Mutating a minibinder against a HIRAN domain-containing protein

The target is a HIRAN domain-containing protein from Bacillota, or possibly one domain of it: MKDVFFTITGMNHYHGSDFLKKGMKVRLVKEPDNEYDKEAIRVEIKGLGKIGYVANSPYTVLGESFSAGRMYGLMKKKAKGKVLMKTARGAICVLKL

The starting design is a minibinder of 63 residues: MRAELRRLFRQFIRASREGDYRGMNRALREMYVAMGAPPTGDPEANRRGFARLLAILEEIEDD

Here is the predicted structure of the unmutated complex.
Amino acid sequence: MKDVFFTITGMNHYHGSDFLKKGMKVRLVKEPDNEYDKEAIRVEIKGLGKIGYVANSPYTVLGESFSAGRMYGLMKKKAKGKVLMKTARGAICVLKL
Amino acid sequence: MRAELRRLFRQFIRASREGDYRGMNRALREMYVAMGAPPTGDPEANRRGFARLLAILEEIEDD
């Protein structure tokens, strides 16, 4: 079993990032119908719905976290993650694969 | 080492507020060097180092 880190981006388009706290559980859902990115993985929180996406660009992936493309083939349609550290506009999270 | 990591963490947060992802990643790389664990050619070791860095930053953030 391996810890995989990922970065949440795009939160300003939905609910912003002020509500995030370390330890929050998030849902990851593949979005193959995404017009802009066929490797898109949306991030959801129970009760709020979509809050952002897993970063899939060398410009938005932080540190040693995985891009959505690196995660896509390793995860099923849905997965669960947990917030490890907030940033001003998103978060770094972990999931177990 | 702790004071240098605090300074770099402030740089990371400032870059985050500005949406400067390249600046954020530069700060993370400098933090790796400061903690004596620069990235290597071993992906598993790099991921373990990243996890250790995030735990340290959490302690600093709680200050």

At the site, the target's strands present a hydrophobic patch made of F5, M85 and I92. Beside it lie two target loops, one running from Y59 to F66 and the other from T87 to R89, while target K2, K22 and R70 add positive charge. The binder faces this surface with three helices.

All the structures and binding changes described here are computational predictions, not laboratory observations. Each variant is made from the running best and compared with it, and residues belong to the binder unless assigned to the target.

1. What consequence does E58S have for binding to the target? Result: Binding is predicted to become stronger. In helix 3, E58 rests against target K22 without forming a salt bridge, whereas S58 makes a hydrogen bond to that lysine. A short, well-placed hydroxyl may suit this spot better than a long, flexible acid, despite the acid's complementary charge. E58S is carried forward.

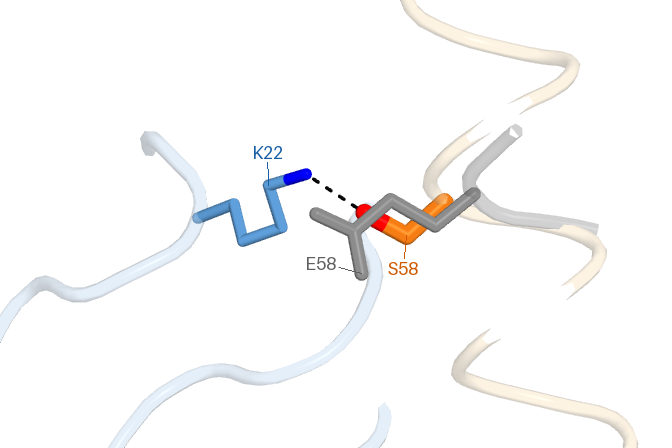
E58S beside target K22, with the old side chain in gray, the new one in orange and the target residue in blue. In every panel, a dashed line is a polar contact in that particular model; a bond that most other predictions lack is treated as absent in the text.

2. Could A27L+Y32M cost the binder some of its grip? Result: No, the modelled grip tightens greatly. Both positions lie in helix 2. Y32 only grazes target E64, M32 has no lasting contact with the target, and position 27 has none before or after. Elsewhere, F9 of helix 1 comes to lie against target M85. Better packing among the binder's own helices could be the cause, but neither mutation can be credited alone. Both join the running best.

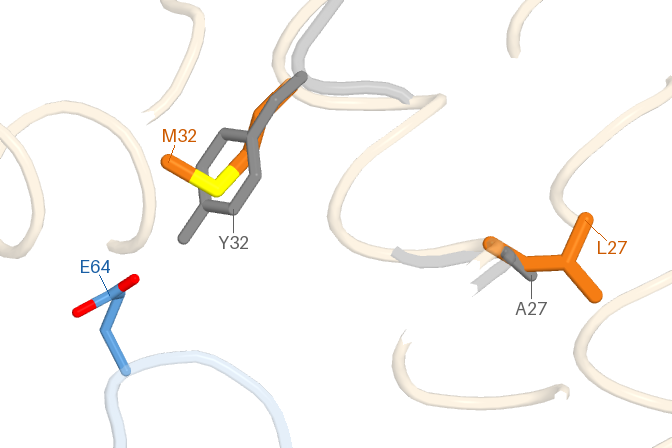
A27L+Y32M, shown with target E64.

3. After I13N, does the binder hold the target more or less avidly? Result: More avidly, by prediction. I13 in helix 1 just brushes target K86, and N13 finds no regular partner, so the contacts do not explain the gain. Perhaps a polar side chain is better suited to a position that the target leaves uncovered. The running best now carries E58S+A27L+Y32M+I13N.

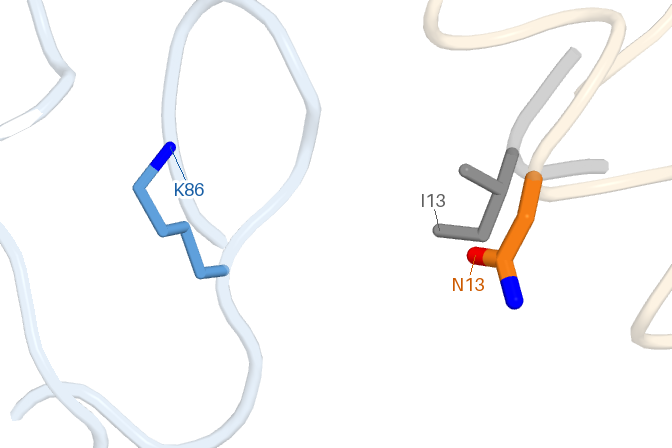
I13N, shown with target K86.

4. How does F12I+R47Q compare with the running best? Result: It is expected to underperform by a wide margin. F12 in helix 1 lies against target M85 and T87, and I12 loses both. In helix 3, Q47 gives up the arginine's contact with target F66 and its closeness to the positive target K2 and R70, and hydrogen-bonds to the backbone of target E64. N13 and S16 gain hydrogen bonds to the target backbone at A88 and R89, respectively. Lost aromatic packing may outweigh these gains, though the two mutations cannot be separated. Neither is kept.

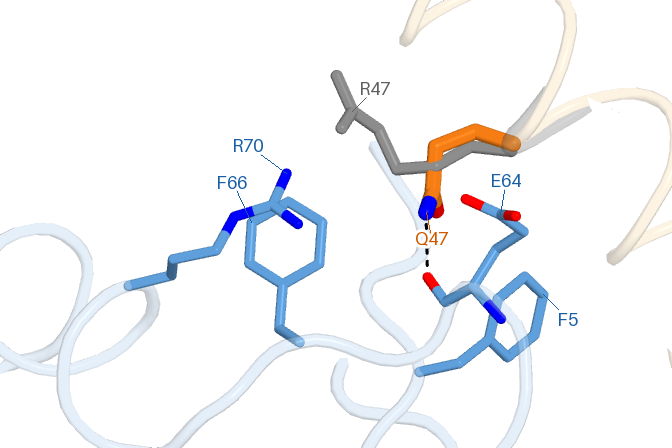
R47Q among target F5, E64, F66 and R70.

5. What does N25E do to binding? Result: Computed binding becomes weaker. From helix 2, N25 touches target L62 and hydrogen-bonds to the backbone of target V61 and G63. E25 keeps two of these contacts but loses the bond to target V61, and a new bond from the S58 backbone to target K22 does not make up for it. An amide can both donate and accept hydrogen bonds while a carboxylate only accepts, which probably makes asparagine the better match. N25 stays.

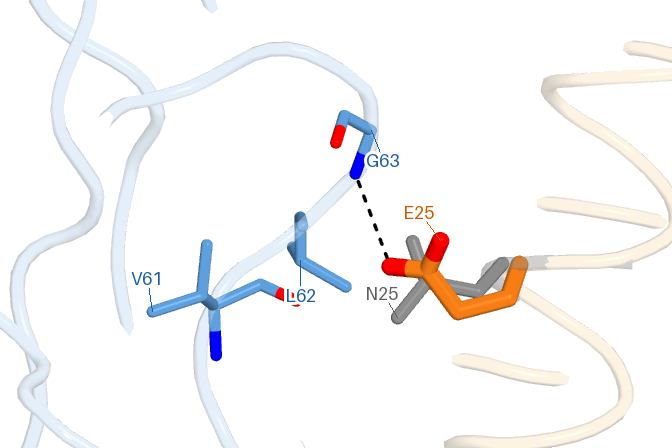
N25E beside target V61, L62 and G63.

6. Could R17L loosen the binder's hold? Result: No, the predicted hold stays much as before. Arginine and leucine at this helix 1 position both make only glancing contact with target A88 and R89, so there is presumably little to lose or gain. The mutation is not adopted.

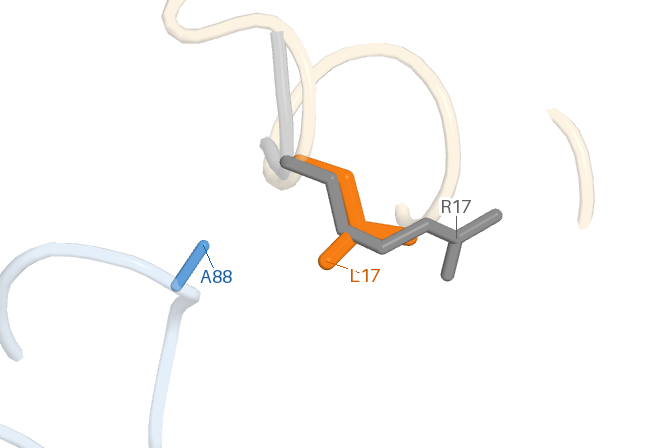
R17L, shown with target A88.

7. With S16W+N46Y, is the target bound more or less avidly? Result: Far less avidly, according to the prediction. In the running best, S16 of helix 1 hydrogen-bonds to the backbone of target A88, and N46 of helix 3 leans on target E64. The variant cannot be placed reliably on the target, so its contacts are unknown. Tryptophan may be too large for a spot so near the target backbone, but the tyrosine could also be responsible. Both are dropped.

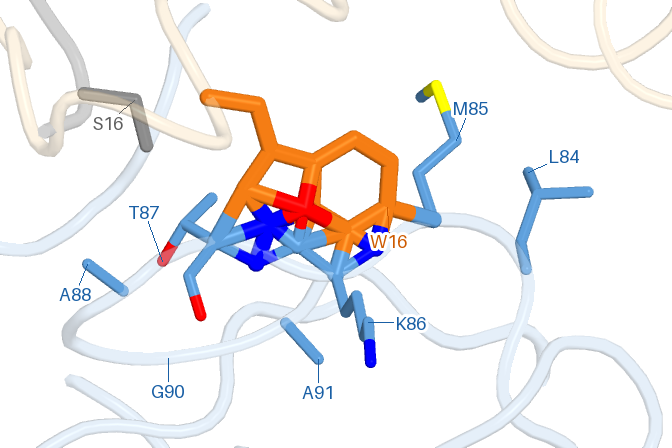
S16W beside target L84 to A88, G90 and A91.

8. How does E18A fare against the running best? Result: It probably matches it in predicted binding. E18 in helix 1 only skims target R89, as does A18. The opposite charges form no salt bridge here, which may be why the acid is dispensable. The running best is unchanged.

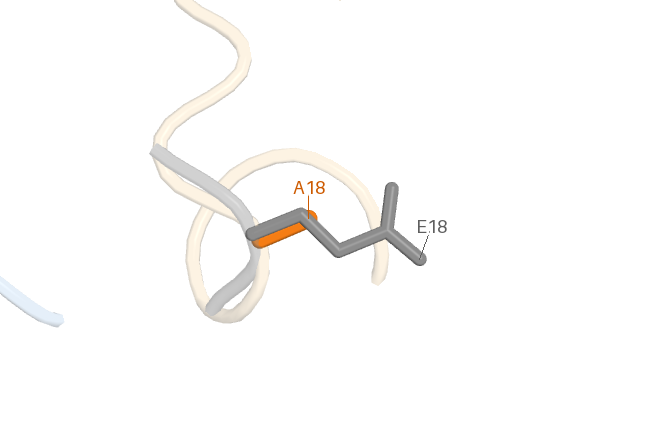
E18A, with no target residue near enough to be drawn.

9. What consequence does F50P have for binding? Result: Binding is predicted to become much weaker. F50 reaches from helix 3 to target F5 and I92 on the strands and to target G63 and E64 in the loop. No trustworthy arrangement of the complex emerges with P50. Proline removes the ring and also tends to disrupt a helix, and either effect could account for the loss. F50 is retained.

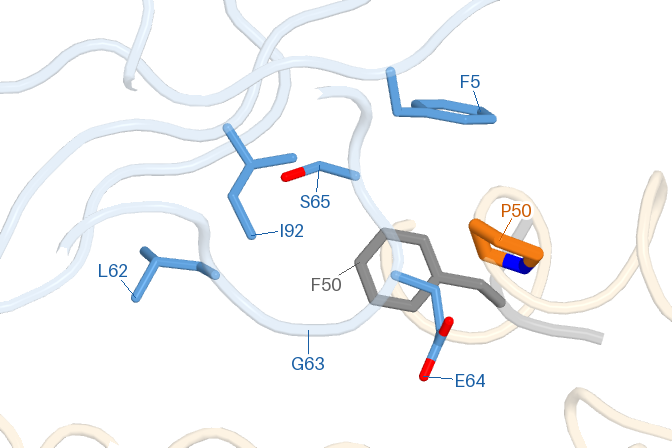
F50P among target F5, I92 and L62 to S65.

10. Could R6E cost the binder some grip? Result: No, the computed grip is about the same. Neither side chain at this helix 1 position keeps contact with the target, which is probably why even a reversal of charge is tolerated. R6 remains.

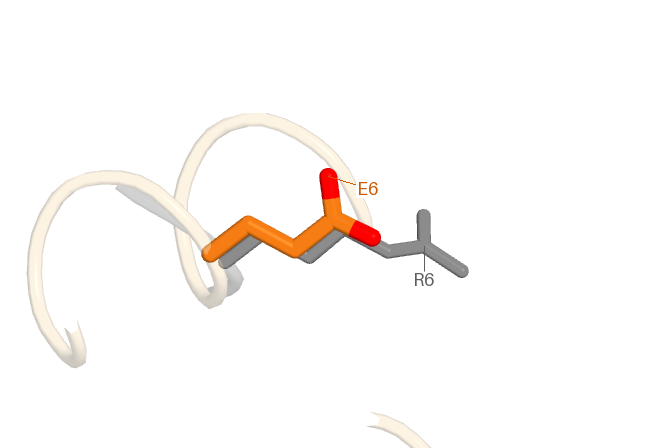
R6E, with no target residue close enough to appear.

11. After N13K, does the binder bind more or less avidly? Result: Apparently neither; predicted binding looks unchanged. Like asparagine, lysine has no steady partner on the target. Two quite different polar residues thus do about equally well where isoleucine does less well, suggesting that polarity matters more than shape at this spot on helix 1. N13 is kept.

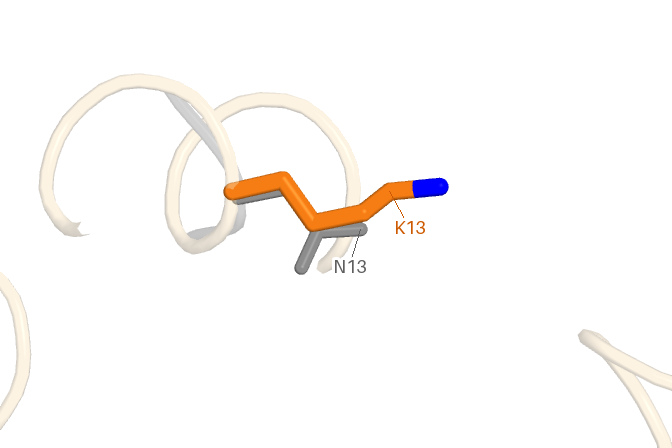
N13K, with no target residue in drawing range.

12. How does R22K measure up to the running best? Result: It is expected to perform about equally. R22 in helix 2 makes slight contact with target Y59, and the lysine that replaces it makes no lasting contact. The charge is preserved, and the lost touch seems too light to matter. R22 stays.

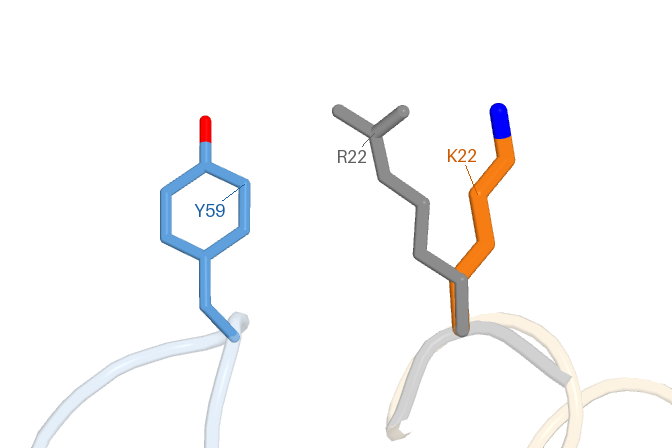
Binder mutation R22K near target Y59.

13. What happens to binding with M24W? Result: Modelled binding becomes far weaker. M24 in helix 2 spans the two target loops, touching L62 in one and T87 in the other. W24 keeps only target L62. A slender, flexible methionine can probably fit between the loops in a way that a broad, rigid indole cannot. The variant is set aside.

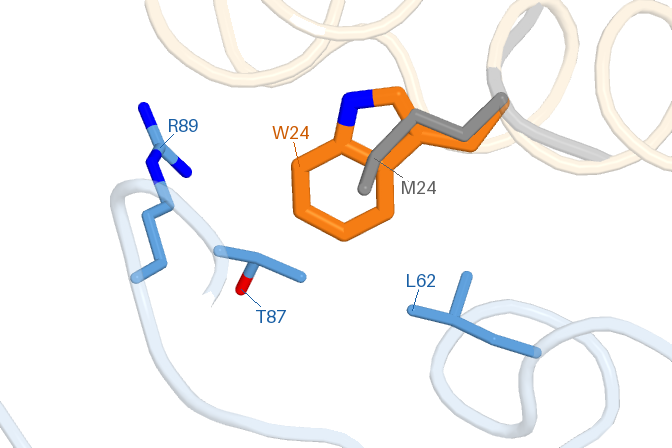
M24W with target L62, T87 and R89.

14. Could R17A+F50I cost the binder part of its hold? Result: Yes, the predicted hold loosens sharply. Beforehand, R17 only brushes target A88 and R89, while F50 sits against target F5, G63, E64 and I92. The variant's placement is too uncertain to give new contacts. Since position 17 tolerates leucine, suspicion falls on F50I, whose branched side chain lacks the ring's reach, although it is not tested alone. Neither mutation is kept.

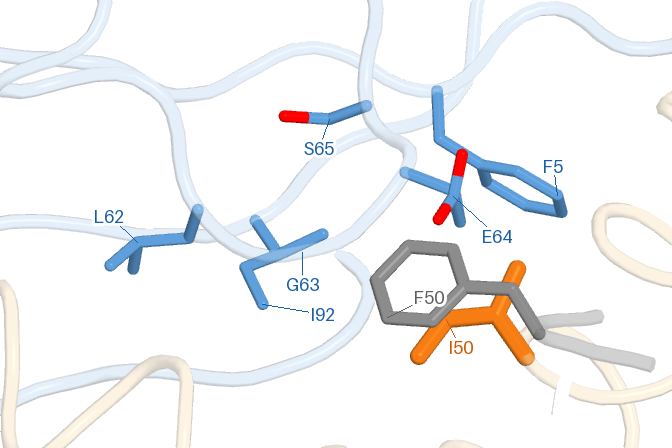
F50I among target F5, I92 and L62 to S65.

15. After M32R+T40S, is binding more or less avid? Result: Neither, it seems; computed binding is about level. R32 in helix 2 forms a salt bridge with target E64 where M32 has no steady contact, and loop position 40 stays out of the interface. R47 also shifts from target F66 to target F5 and away from target R70. The new bridge brings no evident net gain, perhaps because pairing charges means giving up some of their hydration. The pair is not adopted.

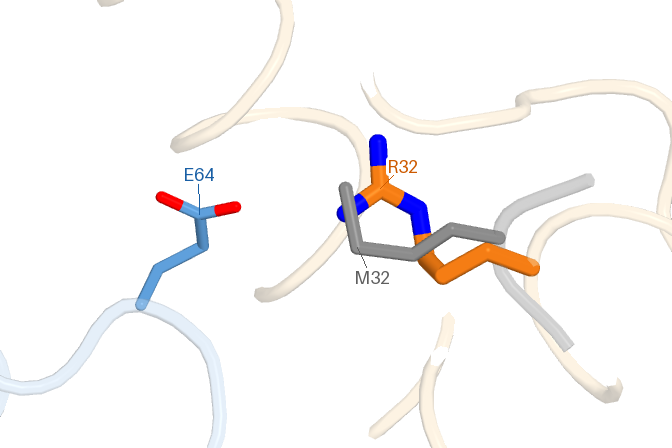
M32R, shown with target E64.

16. How does R47F compare with the running best? Result: It is predicted to underperform. R47 in helix 3 rests on target F66 but sits near the like charges of target K2 and R70. F47 removes that repulsion and lies against target D3 and F5 instead. The contacts do not settle why this is worse, though the arginine's long reach to target F66 may be worth more than its charge costs. R47 remains.

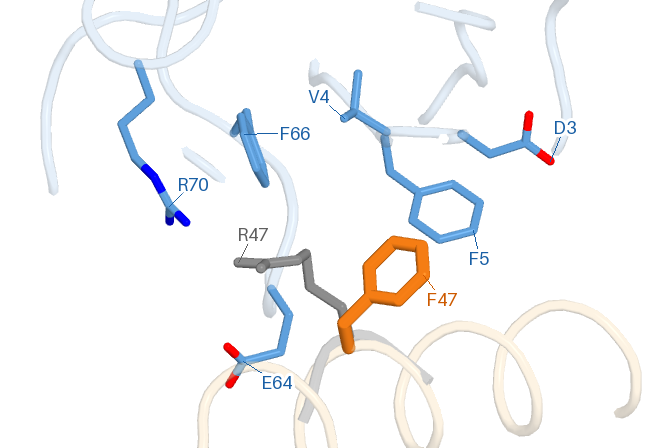
R47F among target D3, V4, F5, E64, F66 and R70.

17. What consequence does N25Y have for binding? Result: Binding is expected to become much weaker. Y25 loses the hydrogen bonds to the backbone of target V61 and G63, along with the contact with target L62. R47 meanwhile moves away from target R70 to meet target K2 and the backbone of target D3. Glutamate at position 25 keeps part of the asparagine's role and suffers less, which suggests that this loop calls for a compact hydrogen-bonding partner. N25 is retained.

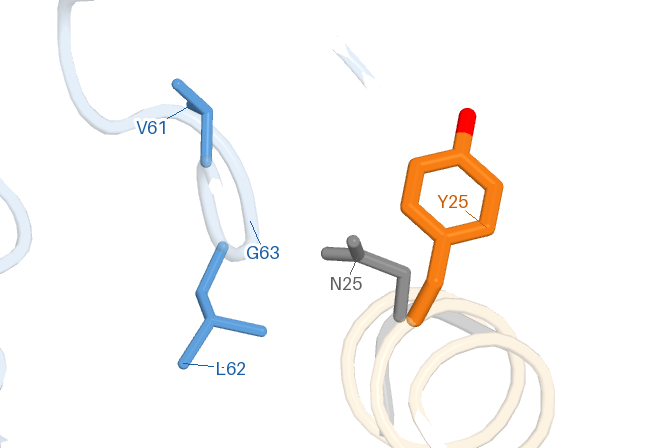
N25Y beside target V61, L62 and G63.

18. Could L28V weaken the binder's grip? Result: Yes, the modelled grip loosens. L28 in helix 2 presses against target L62, while V28 merely grazes target G63. Y21 gains a contact with target Y59, but that does not compensate. Valine is probably too short to fill the leucine's place, and it is also less favorable in a helix. L28 stays.

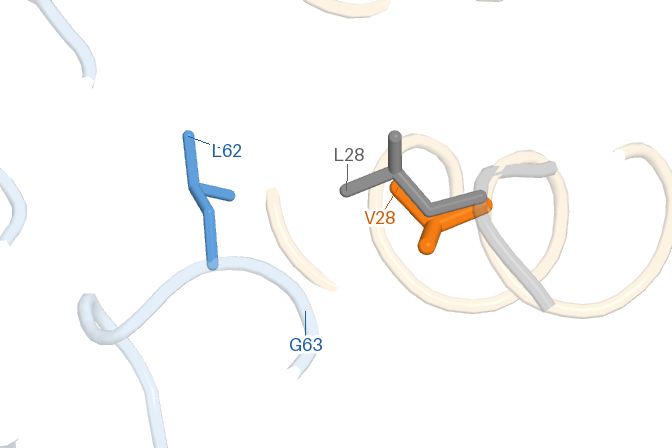
L28V beside target L62 and G63.

19. After F12E+G19Q, does the binder hold the target more or less avidly? Result: Much less avidly, by prediction. E12 loses the ring's contacts with target M85 and T87, while loop position 19 only skims target R89 either way. S16 also loses its hydrogen bond to target A88, and M24 its contact with target T87, although N13 now engages both of those residues. A charge in place of a ring on a largely nonpolar surface is the likelier cause, but replacing a loop glycine could contribute. Both mutations are dropped.

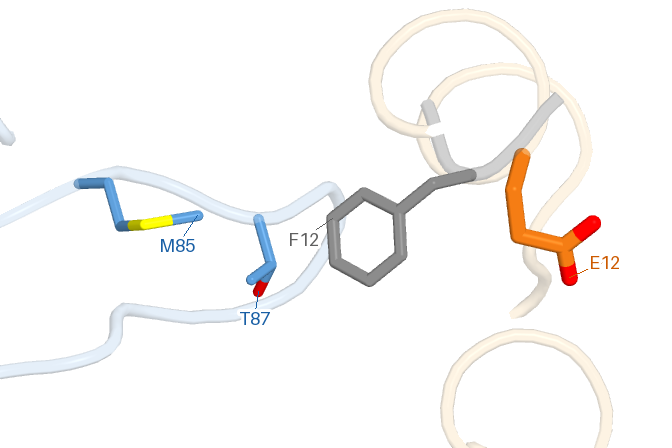
F12E with target M85 and T87.

The best design overall is variant 3, which carries I13N+A27L+Y32M+E58S and is predicted to bind far better than the start, with a confidently modelled interface: MRAELRRLFRQFNRASREGDYRGMNRLLREMMVAMGAPPTGDPEANRRGFARLLAILSEIEDD

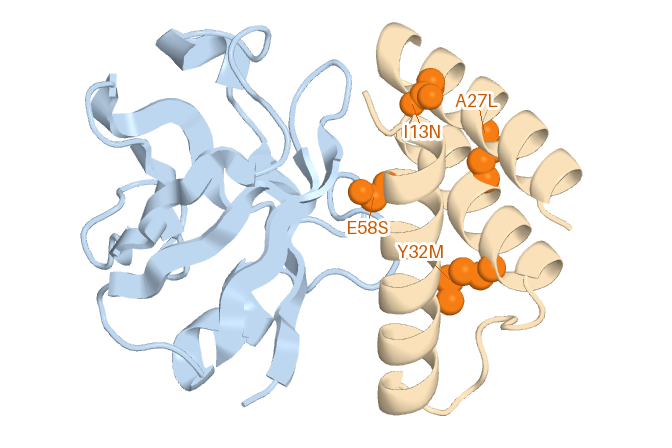
The whole final complex, with the target in pale blue, the binder in pale orange and the side chains that differ from the start as orange spheres.

What, then, does this target want from a binder? The predictions favor a closely fitted hydrophobic center. That means phenylalanine at position 50 against target F5 and I92, a flexible methionine at 24 between target L62 and T87, and a leucine at 28 long enough to reach target L62. They also point to an aromatic ring at 12 over target M85 and T87, although that evidence comes only from paired mutations. F9, Y21, A51, L54 and L57 extend the modelled packing but are not tested.

Around this center, the predictions favor small polar side chains that make hydrogen bonds: asparagine at 25 for the backbone of target V61 and G63, serine at 58 for target K22 and, less certainly, serine at 16 for the backbone of target A88. They prefer a polar residue to isoleucine at 13, arginine to phenylalanine at 47 despite the nearby positive charges, and L27 with M32 as a pair. Positions 6, 17, 18 and 22 tolerate the single mutations tried, with no predicted gain.

The changes they disfavor are bulky rings at 24 or 25, an acid at 25, a shorter side chain at 28 and proline at 50. On the less direct evidence of paired mutations, they also argue against giving up the ring at 12 or 50, and against enlarging 16 and 46 together.